# An antibody Fv against an Rrf2 family transcriptional regulator

The starting design is an antibody Fv that sits across a loop and neighbouring helices of an Rrf2 family transcriptional regulator from Caldisericota. All structures and binding outcomes here are computed, and none is measured.

Target: MVITSLEGYALRALVYIALKENKKASVSEIAEKNGISFSYILRICSTLREKGILESNKGRKGGYTLKRDPSTISLLEVVKAVGKDSIEIKCDFGKNKAANCYNIDCMLMPEWKKIKIKFNNLMSDIKLSNFIQGGLNASPANKGC

Starting design: VH: QVQLQESGPGLVKPSETLSLTCTVSGFSVSDYSWHWVRQAPGKGLEWLGVIDDQGETDYNTPFTSRLTISVDTSKNQFSLKLSSVTAADTAVYYCARSVDTTFDHWGQGTLVTVSS VL: EIVLTQSPDFQSVTPKEKVTITCRASQSVIFFLHWYQQKPDQSPKLLIKHATILESGIPSRFSGSGSGTDFTLTINSLEAEDAATYYCQQGWKYPRTFGQGTKLEIK

The two are predicted to dock like this:
């Protein structure tokens, strides 16, 4: 399992919006205040809107707000929205044996499926509200993470 | 040290416009969100509205047609205008700074009486 | 609009006693709930931010708890200077809203 910069930036954008006074932020505001490229934030916000985590606002300057209560938005949901599944099983048996890992005959796959379920359950139990609370309690030195 | 000071007329006639200014020292007015809150005599606190660091305003529902909040960065001030006042608008008016949705600094308050 | 309902409206209390004031929100404010003290003819003063965090310079006898819709302000050993009106305020949505206030008096 890998939490990449894309998942980290998505969480940071969501926490930033939730900590705003009006719970709303534009792409340019999120990018500038968090030191993340405009193109990354633009893609992240568009993707989170498509997945029903953000909504775009009409009227004044527009921007994004949270579409749902952060206590209902899991870490798993964010990771799946902007990235890949929580775990990918990769096999490296050389050319002649790689087919077994990509076919139904893998003898280890039942246990890997159990492990994947456990990770998904762990990530499903962690909510965006947990990250928002952590952001409010963080020291100034740690707020950049 | 942050200080907020309300100023303006203490007496306003009905149907006229109540106009108040909050002078900010210790911080730039452009770096924070600034609010107006009032308290009628013997009553609780009532939030009127905000102007944020992006210049966006939001007003409490009963005041959307009568309230204007603006900022003057050259004077480091923000202000309130409330049109068509009645006796129900008699209150102590506070300006306040918000940080992380808290009101951490308040002005001393100024009583505005609406009377003929 | 998020309505905050405080309880009690008024309480007459003995010094050194423990005082509990509650604030209930009409919908979840998560932990964006703040407490203020207001003495007569004074501006409100921030006591507790984000449900549980004591503001700098506030005595440790004050504490806050709760999340979601149910919040509590506690004064563990009441002192004479704690006679005041106390307000909760939510910071989750506009319009910002306050509780109706709880007046504490000393017996």
């Amino acid at each position: 399992m890998v939490i990449t910069s894309l998942e980290g930036y998505a969480l940071r954008a969501l926490v930033y919006i939730a900590l705003k006074e009006n719970k709303k932020a534009s792409v340019s505001e999120i990018a500038e205040k968090n030191g993340i490229s405009f193109s990354y934030i633009l893609r992240i916000c568009s993707t989170l809107r498509e997945k029903g985590i953000l909504e775009s606002n009409k009227g004044r300057k527009g921007g994004y707000t949270l579409k749902r209560d952060p206590s209902t938005i899991s870490l798993l949901e964010v990771v799946k929205a902007v990235g890949k599944d929580s775990i990918e099983i990769k096999c490296d048996f050389g050319k002649n044996k790689a087919a077994n890992c990509y076919n139904i005959d893998c003898m280890l796959m039942p246990e890997w499926k159990k492990i994947k379920i456990k990770f998904n359950n762990l990530m499903s139990d962690i909510k965006l509200s947990n990250f928002i609370q952590g952001g409010l309690n963080a020291s100034p030195a740690n707020k950049g993470c | 040290q942050v200080q907020l000071q309300e100023s303006g007329p203490g007496l306003v006639k009905p149907s006229e416009t109540l106009s108040l200014t909050c002078t900010v020292s210790g911080f730039s007015v452009s770096d924070y969100s600034w609010h107006w809150v009032r308290q009628a005599p013997g009553k609780g606190l009532e939030w009127l509205g905000v102007i944020d660091d992006q210049g966006e305003t939001d007003y409490n529902t009963p005041f959307t047609s009568r309230l204007t909040i603006s900022v003057d960065t050259s004077k480091n001030q923000f202000s309130l205008k409330l049109s068509s006042v009645t006796a129900a608008d008699t209150a102590v008016y506070y300006c306040a700074r918000s940080v992380d949705t808290t009101f951490d600094h308040w002005g001393q308050g100024t009583l505005v009486t609406v009377s003929s | 609009e998020i309505v905050l309902t405080q309880s009690p409206d008024f309480q007459s209390v003995t010094p050194k006693e423990k005082v509990t004031i509650t604030c209930r929100a009409s919908q979840s404010v998560i932990f964006f709930l703040h407490w203020y003290q207001q003495k007569p003819d004074q501006s409100p003063k921030l006591l507790i931010k984000h449900a549980t965090i004591l503001e700098s310079g506030i005595p440790s006898r004050f504490s806050g708890s709760g999340s979601g819709t149910d919040f509590t302000l506690t004064i563990n050993s009441l002192e004479a200077e704690d006679a005041a009106t106390y307000y909760c305020q939510q910071g989750w949505k506009y319009p910002r809203t306050f509780g109706q206030g709880t007046k504490l008096e000393i017996k």

Binder residues carry H: for the heavy chain or L: for the light chain, and target residues have no prefix. Numbering is sequential along each chain.

The target loop presents Glu21, which forms a salt bridge with L:Arg96, hydrogen-bonds to CDR-H3 and rests against H:Ser33. Alongside, L:Tyr94 covers Glu21 and Asn22, and L:Trp92 lies against Lys23 and Pro70. On the helical surface, L:Phe31 and L:Phe32 meet Ile132 and Leu136, with L:His50 also reaching Leu136. Each round edits the best design so far, called the parent.

## Round 1: L:Phe31→Asp

L:Phe31, in CDR-L1, lies against Ile132, Gln133 and Leu136. With aspartate there, the binder is predicted to bind far more weakly than the parent, and the edit is dropped. No reliable pose emerges. A likely cause is the cost of putting a carboxylate against a largely hydrophobic patch.

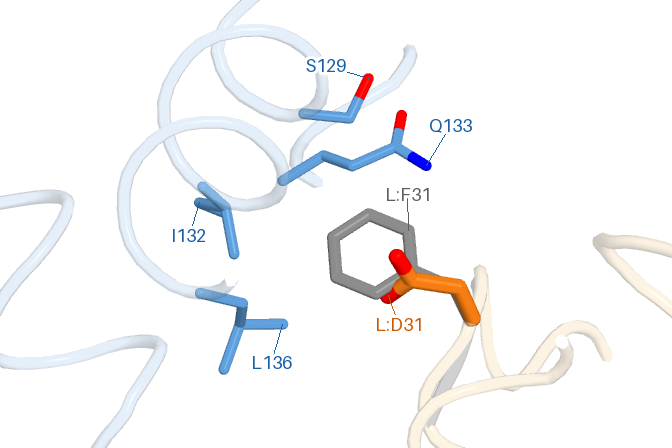
L:Phe31→Asp laid onto the parent's pose near Ile132, Gln133 and Leu136, with the old side chain gray, the new one orange and target residues blue. Throughout, dashed lines are the polar contacts of just the one model drawn; a bond that most other predictions lack is treated as absent in the text.

## Round 2: H:Asp100→Leu

H:Asp100, in CDR-H3, hydrogen-bonds to Glu21 through its backbone. What leucine does is boost predicted binding, so this variant becomes the parent. The backbone bond persists, and the contacts alone do not explain the gain. Removing a negative charge near Glu21 may help, as may offering a nonpolar side chain to nearby Leu19 and Leu136.

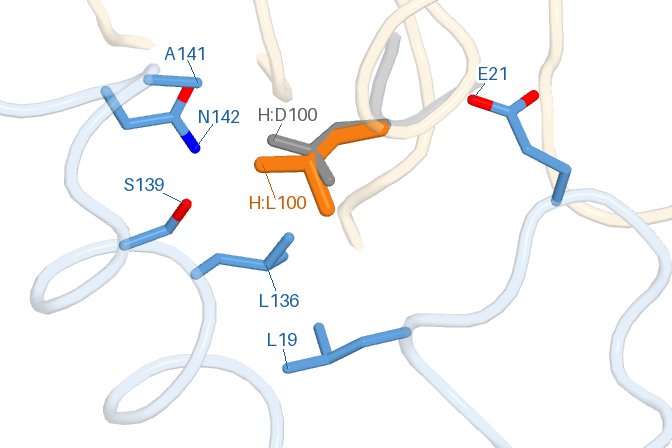
H:Asp100→Leu with target residues Leu19, Glu21 and Leu136.

## Round 3: H:Asp52→Asn

H:Asp52, in CDR-H2, only grazes Asn22. The asparagine variant is expected to associate with the target about as readily as the parent, which stays. Asparagine grazes the same residue, and a hydrogen bond appears elsewhere, between L:Ser28 and Asp69. The charge at this marginal contact seems to matter little.

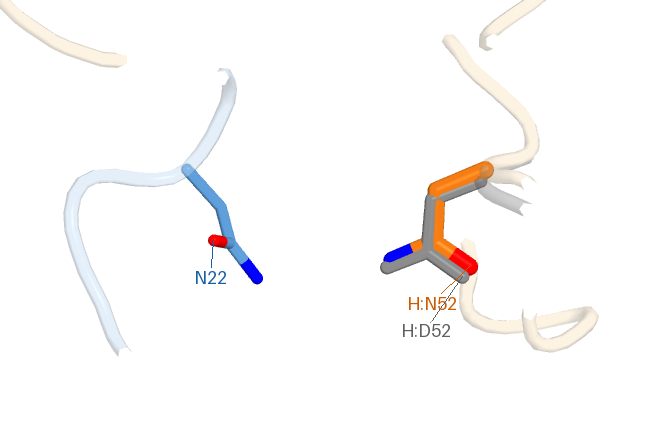
H:Asp52→Asn beside target Asn22.

## Round 4: H:Val99→Ile

H:Val99, in CDR-H3, brushes Glu21 and Ala141. Taken alone, the isoleucine variant may well bind as tightly as the parent, by prediction, and it is not carried forward. Its contacts are just as faint, so the extra carbon probably finds nothing to fill.

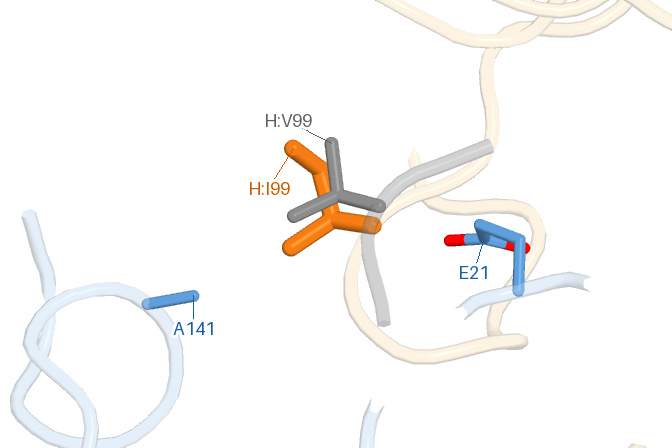
H:Val99→Ile with target Glu21 and Ala141.

## Round 5: L:Trp92→Leu

L:Trp92, in CDR-L3, spans Lys23 and Pro70. With leucine, the binder is computed to bind far more weakly than the parent, so tryptophan stays. The variant cannot be placed on the target with confidence. The broad indole presumably bridges the two target loops in a way that a smaller, branched side chain cannot.

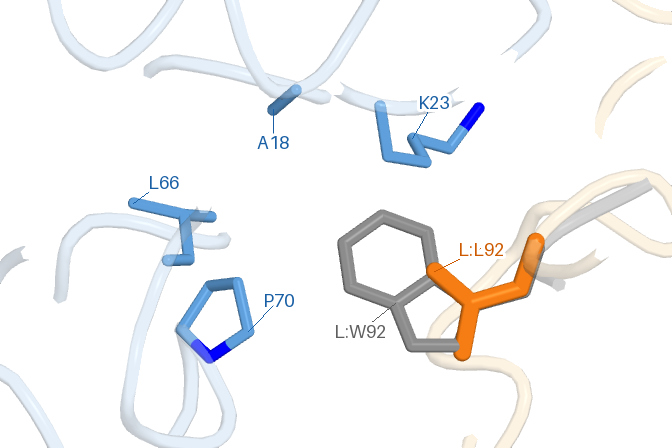
L:Trp92→Leu with target Ala18, Lys23, Leu66 and Pro70.

## Round 6: H:Thr101→Asn

H:Thr101, in CDR-H3, leans on Glu21 and hydrogen-bonds to it through its own backbone. The edit essentially leaves predicted binding as it was, and the parent is retained.

Asparagine keeps the backbone bond and adds a hydrogen bond to Lys23, while L:Ile30 and L:Phe31 gain some packing. However, H:Leu100 loses its backbone bond to Glu21, and L:Phe32 comes away from Lys23. The gains and losses plausibly cancel.

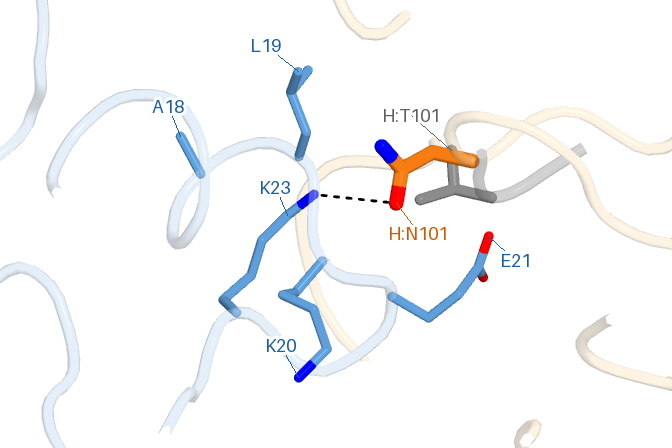
H:Thr101→Asn with target Leu19, Lys20, Glu21 and Lys23.

## Round 7: L:Ile53→Ser

L:Ile53, in CDR-L2, rests on Asn142. The serine variant is modelled as associating about as readily as the parent and is not kept. Serine only skims Asn137, while H:Leu100 picks up contact with Leu136. The packing on Asn142 appears dispensable.

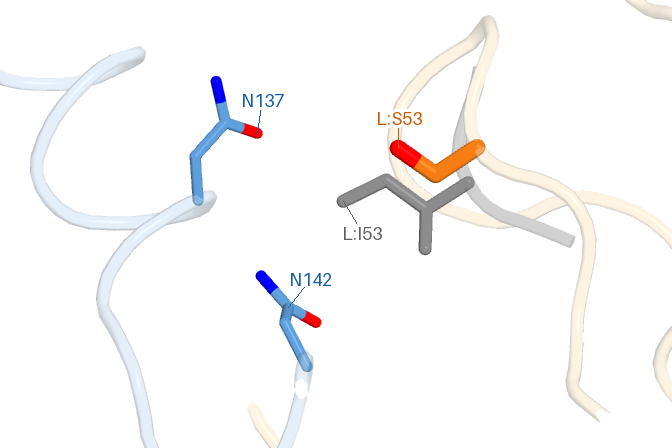
L:Ile53→Ser with target Asn137 and Asn142.

## Round 8: L:Ile53→Val

The same isoleucine, against Asn142, is now shortened to valine. On its own, this variant is predicted to bind about as tightly as the parent, which again stays. Valine makes no lasting contact with the target. Together with the serine result, this suggests that the side chain here contributes little.

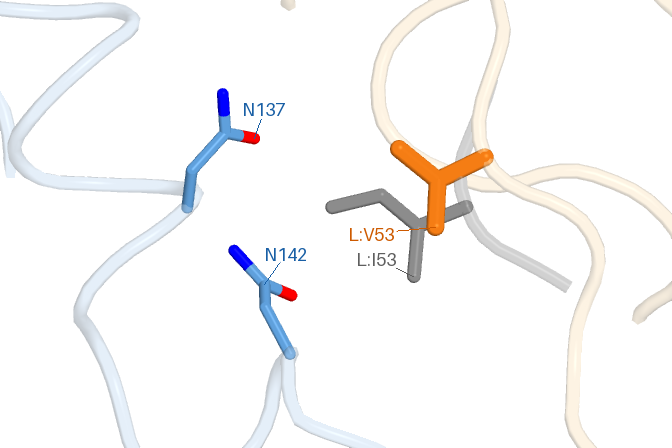
L:Ile53→Val with target Asn137 and Asn142.

## Round 9: H:Ser33→Lys

H:Ser33, in CDR-H1, sits directly against Glu21. With lysine, the binder is predicted to bind far more weakly than the parent, and serine is retained. There is no dependable pose to inspect. Although lysine complements the glutamate's charge, it is probably too long for this crowded site, where L:Arg96 already supplies a positive partner.

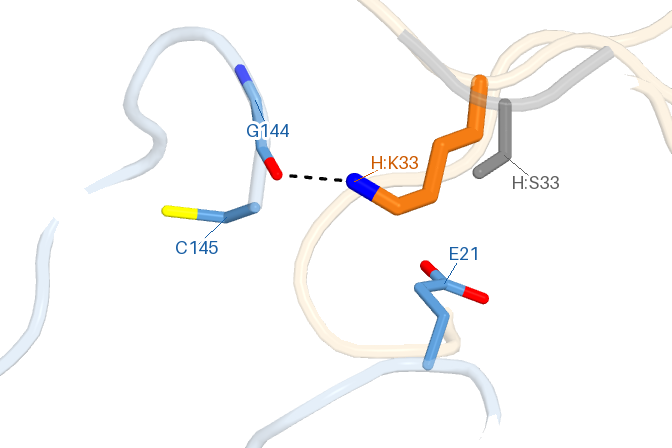
H:Ser33→Lys with target Glu21, Gly144 and Cys145.

## Round 10: L:Gly91→Ser

L:Gly91, in CDR-L3, makes only glancing contact with Lys23. What serine does is strengthen computed binding, and it joins H:Leu100 in the new parent.

The backbone of L:Ser91 now hydrogen-bonds to Lys23. H:His35 gains packing and a hydrogen bond with Glu21, and H:Gln54 reaches Glu29. In exchange, the backbones of H:Leu100 and H:Thr101 release Glu21, and L:Phe32 leaves Leu136. Since the serine bonds through its main chain, it may act by restricting a flexible loop and letting the interface settle differently.

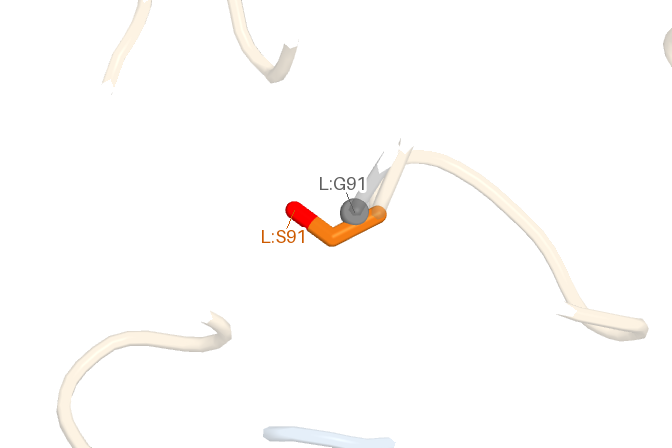
Close-up of L:Gly91→Ser, with no target residue near enough to be drawn.

## Round 11: H:Thr101→Asn

In the current parent, H:Thr101 only brushes Leu19, Lys20, Glu21 and Lys23. In this setting the asparagine variant is expected to associate about as readily as the parent, so threonine stays. Asparagine hydrogen-bonds to Lys23 and to the backbone of Leu19, but H:Leu100 loses its packing on Leu19. The new bonds may only just repay that loss and the cost of shedding water.

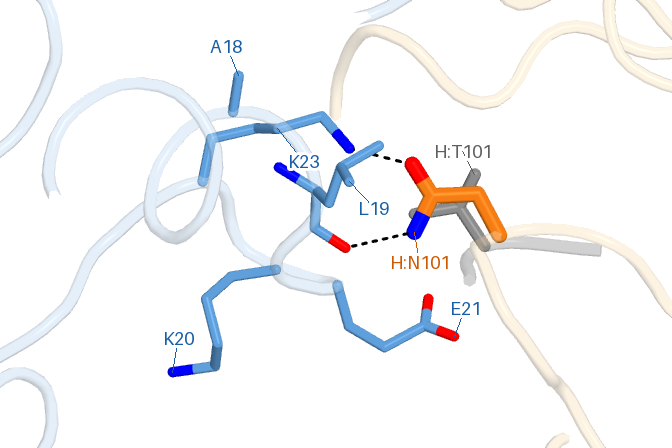
H:Thr101→Asn with target Ala18, Leu19, Lys20, Glu21 and Lys23.

## Round 12: L:His50→Met

L:His50, in CDR-L2, lies on Leu136. Taken alone, the methionine variant may well match the parent in predicted affinity, and it is not adopted. Methionine also lies on Leu136, while L:Phe31 loses contact with that residue. Either side chain seems able to cover the leucine, with no net reward for added hydrophobicity.

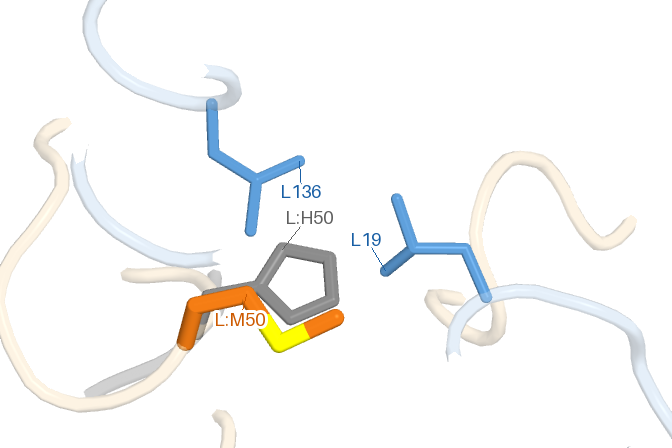
L:His50→Met with target Leu19 and Leu136.

## Round 13: H:Ser33→Glu

H:Ser33, still against Glu21, now becomes glutamate. The effect is to reduce predicted binding sharply, and the parent stands.

The new side chain presses on Glu21, bringing like charges together. H:His35 loses its hold on Glu21 and H:Gln54 leaves Glu29, although H:Thr101 regains its packing and backbone bond with Glu21. Repulsion probably contributes, but lysine also fares badly here, so limited room is the likelier common explanation.

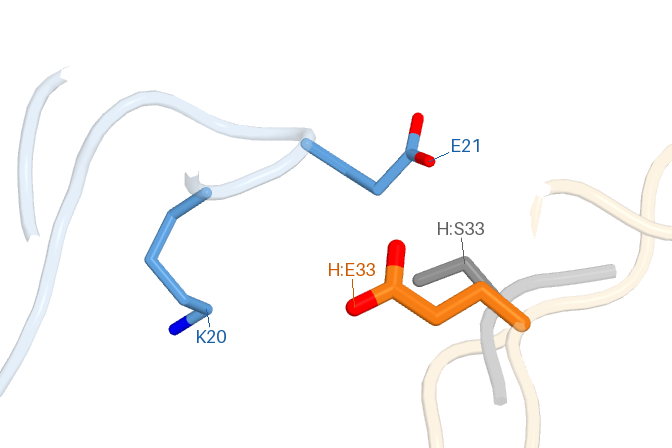
H:Ser33→Glu with target Lys20 and Glu21.

## Round 14: H:Asp53→Ala/L:Ile30→Val/L:Phe31→Thr

H:Asp53, in CDR-H2, sits close to the like-charged Glu29. In CDR-L1, L:Ile30 touches Asp69 and Pro70, and L:Phe31 covers Ser129, Ile132, Gln133 and Leu136. The variant with all three edits is predicted to associate more readily than the parent, and all three are kept.

H:Ala53 has no persistent target contact, and its neighbour H:Gln54 leaves Glu29. L:Val30 retains Pro70. L:Thr31 packs against Gln133 and hydrogen-bonds to it, with L:Thr52 and the backbone of L:His50 adding bonds to the same glutamine. L:Phe32 also gains contact with Ala18.

Relief of repulsion and the polar network around Gln133 are both plausible contributors, but no edit can be credited separately. The result does suggest that L:31 can do without an aromatic ring, at least in this company, and that charge may be the trouble in round 1.

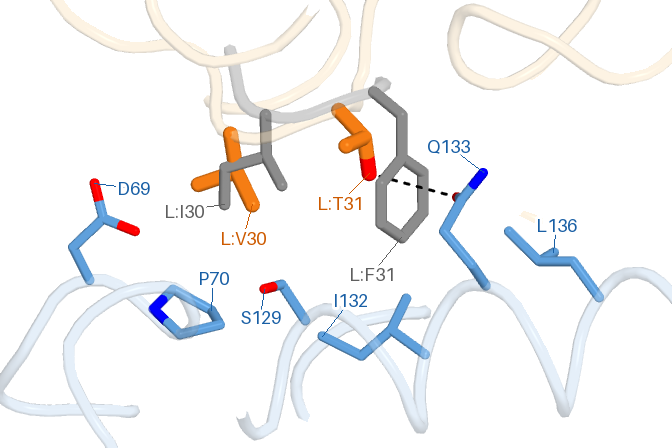
L:Ile30→Val/L:Phe31→Thr with target Asp69, Pro70, Ile132, Gln133 and Leu136.

## The resulting design

The best design overall is the round 14 variant, which carries H:Asp53→Ala/H:Asp100→Leu/L:Ile30→Val/L:Phe31→Thr/L:Gly91→Ser. It is predicted to bind far better than the start, with moderate confidence in the modelled interface.

Final design: VH: QVQLQESGPGLVKPSETLSLTCTVSGFSVSDYSWHWVRQAPGKGLEWLGVIDAQGETDYNTPFTSRLTISVDTSKNQFSLKLSSVTAADTAVYYCARSVLTTFDHWGQGTLVTVSS VL: EIVLTQSPDFQSVTPKEKVTITCRASQSVVTFLHWYQQKPDQSPKLLIKHATILESGIPSRFSGSGSGTDFTLTINSLEAEDAATYYCQQSWKYPRTFGQGTKLEIK

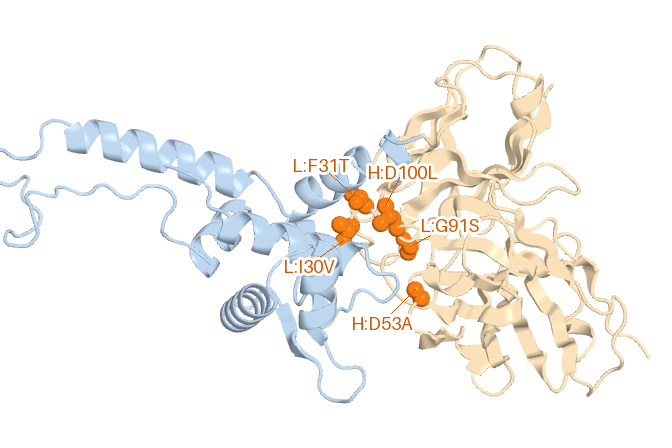
The whole final complex, with the target pale blue, the binder pale orange and the side chains that differ from the start as orange spheres.

## What this target wants from a binder

The predictions favor a snug polar pocket around Glu21, with a salt bridge from L:Arg96, hydrogen bonds from H:Ser33, H:His35 and H:Ser98, and L:Tyr94 as a wall. At H:33 they strongly prefer the small serine to a long side chain of either charge.

Beside that pocket, they favor a broad aromatic at L:92 across Lys23 and Pro70, and serine over glycine at L:91. Leucine is preferred to aspartate at H:100, where it ends up against Leu19 and Leu136. On the helix, a neutral residue suits L:31, with threonine bonding to Gln133 in the best combination, alongside valine at L:30 and alanine at H:53.

The edits tried at H:52, H:99, H:101, L:50 and L:53 make little predicted difference, even when they add hydrogen bonds. The predictions argue against crowding Glu21, shrinking L:Trp92, and placing carboxylates next to Glu21 or on the patch formed by Ile132 and Leu136. The same caution may apply near Glu29, although that edit is never tested alone.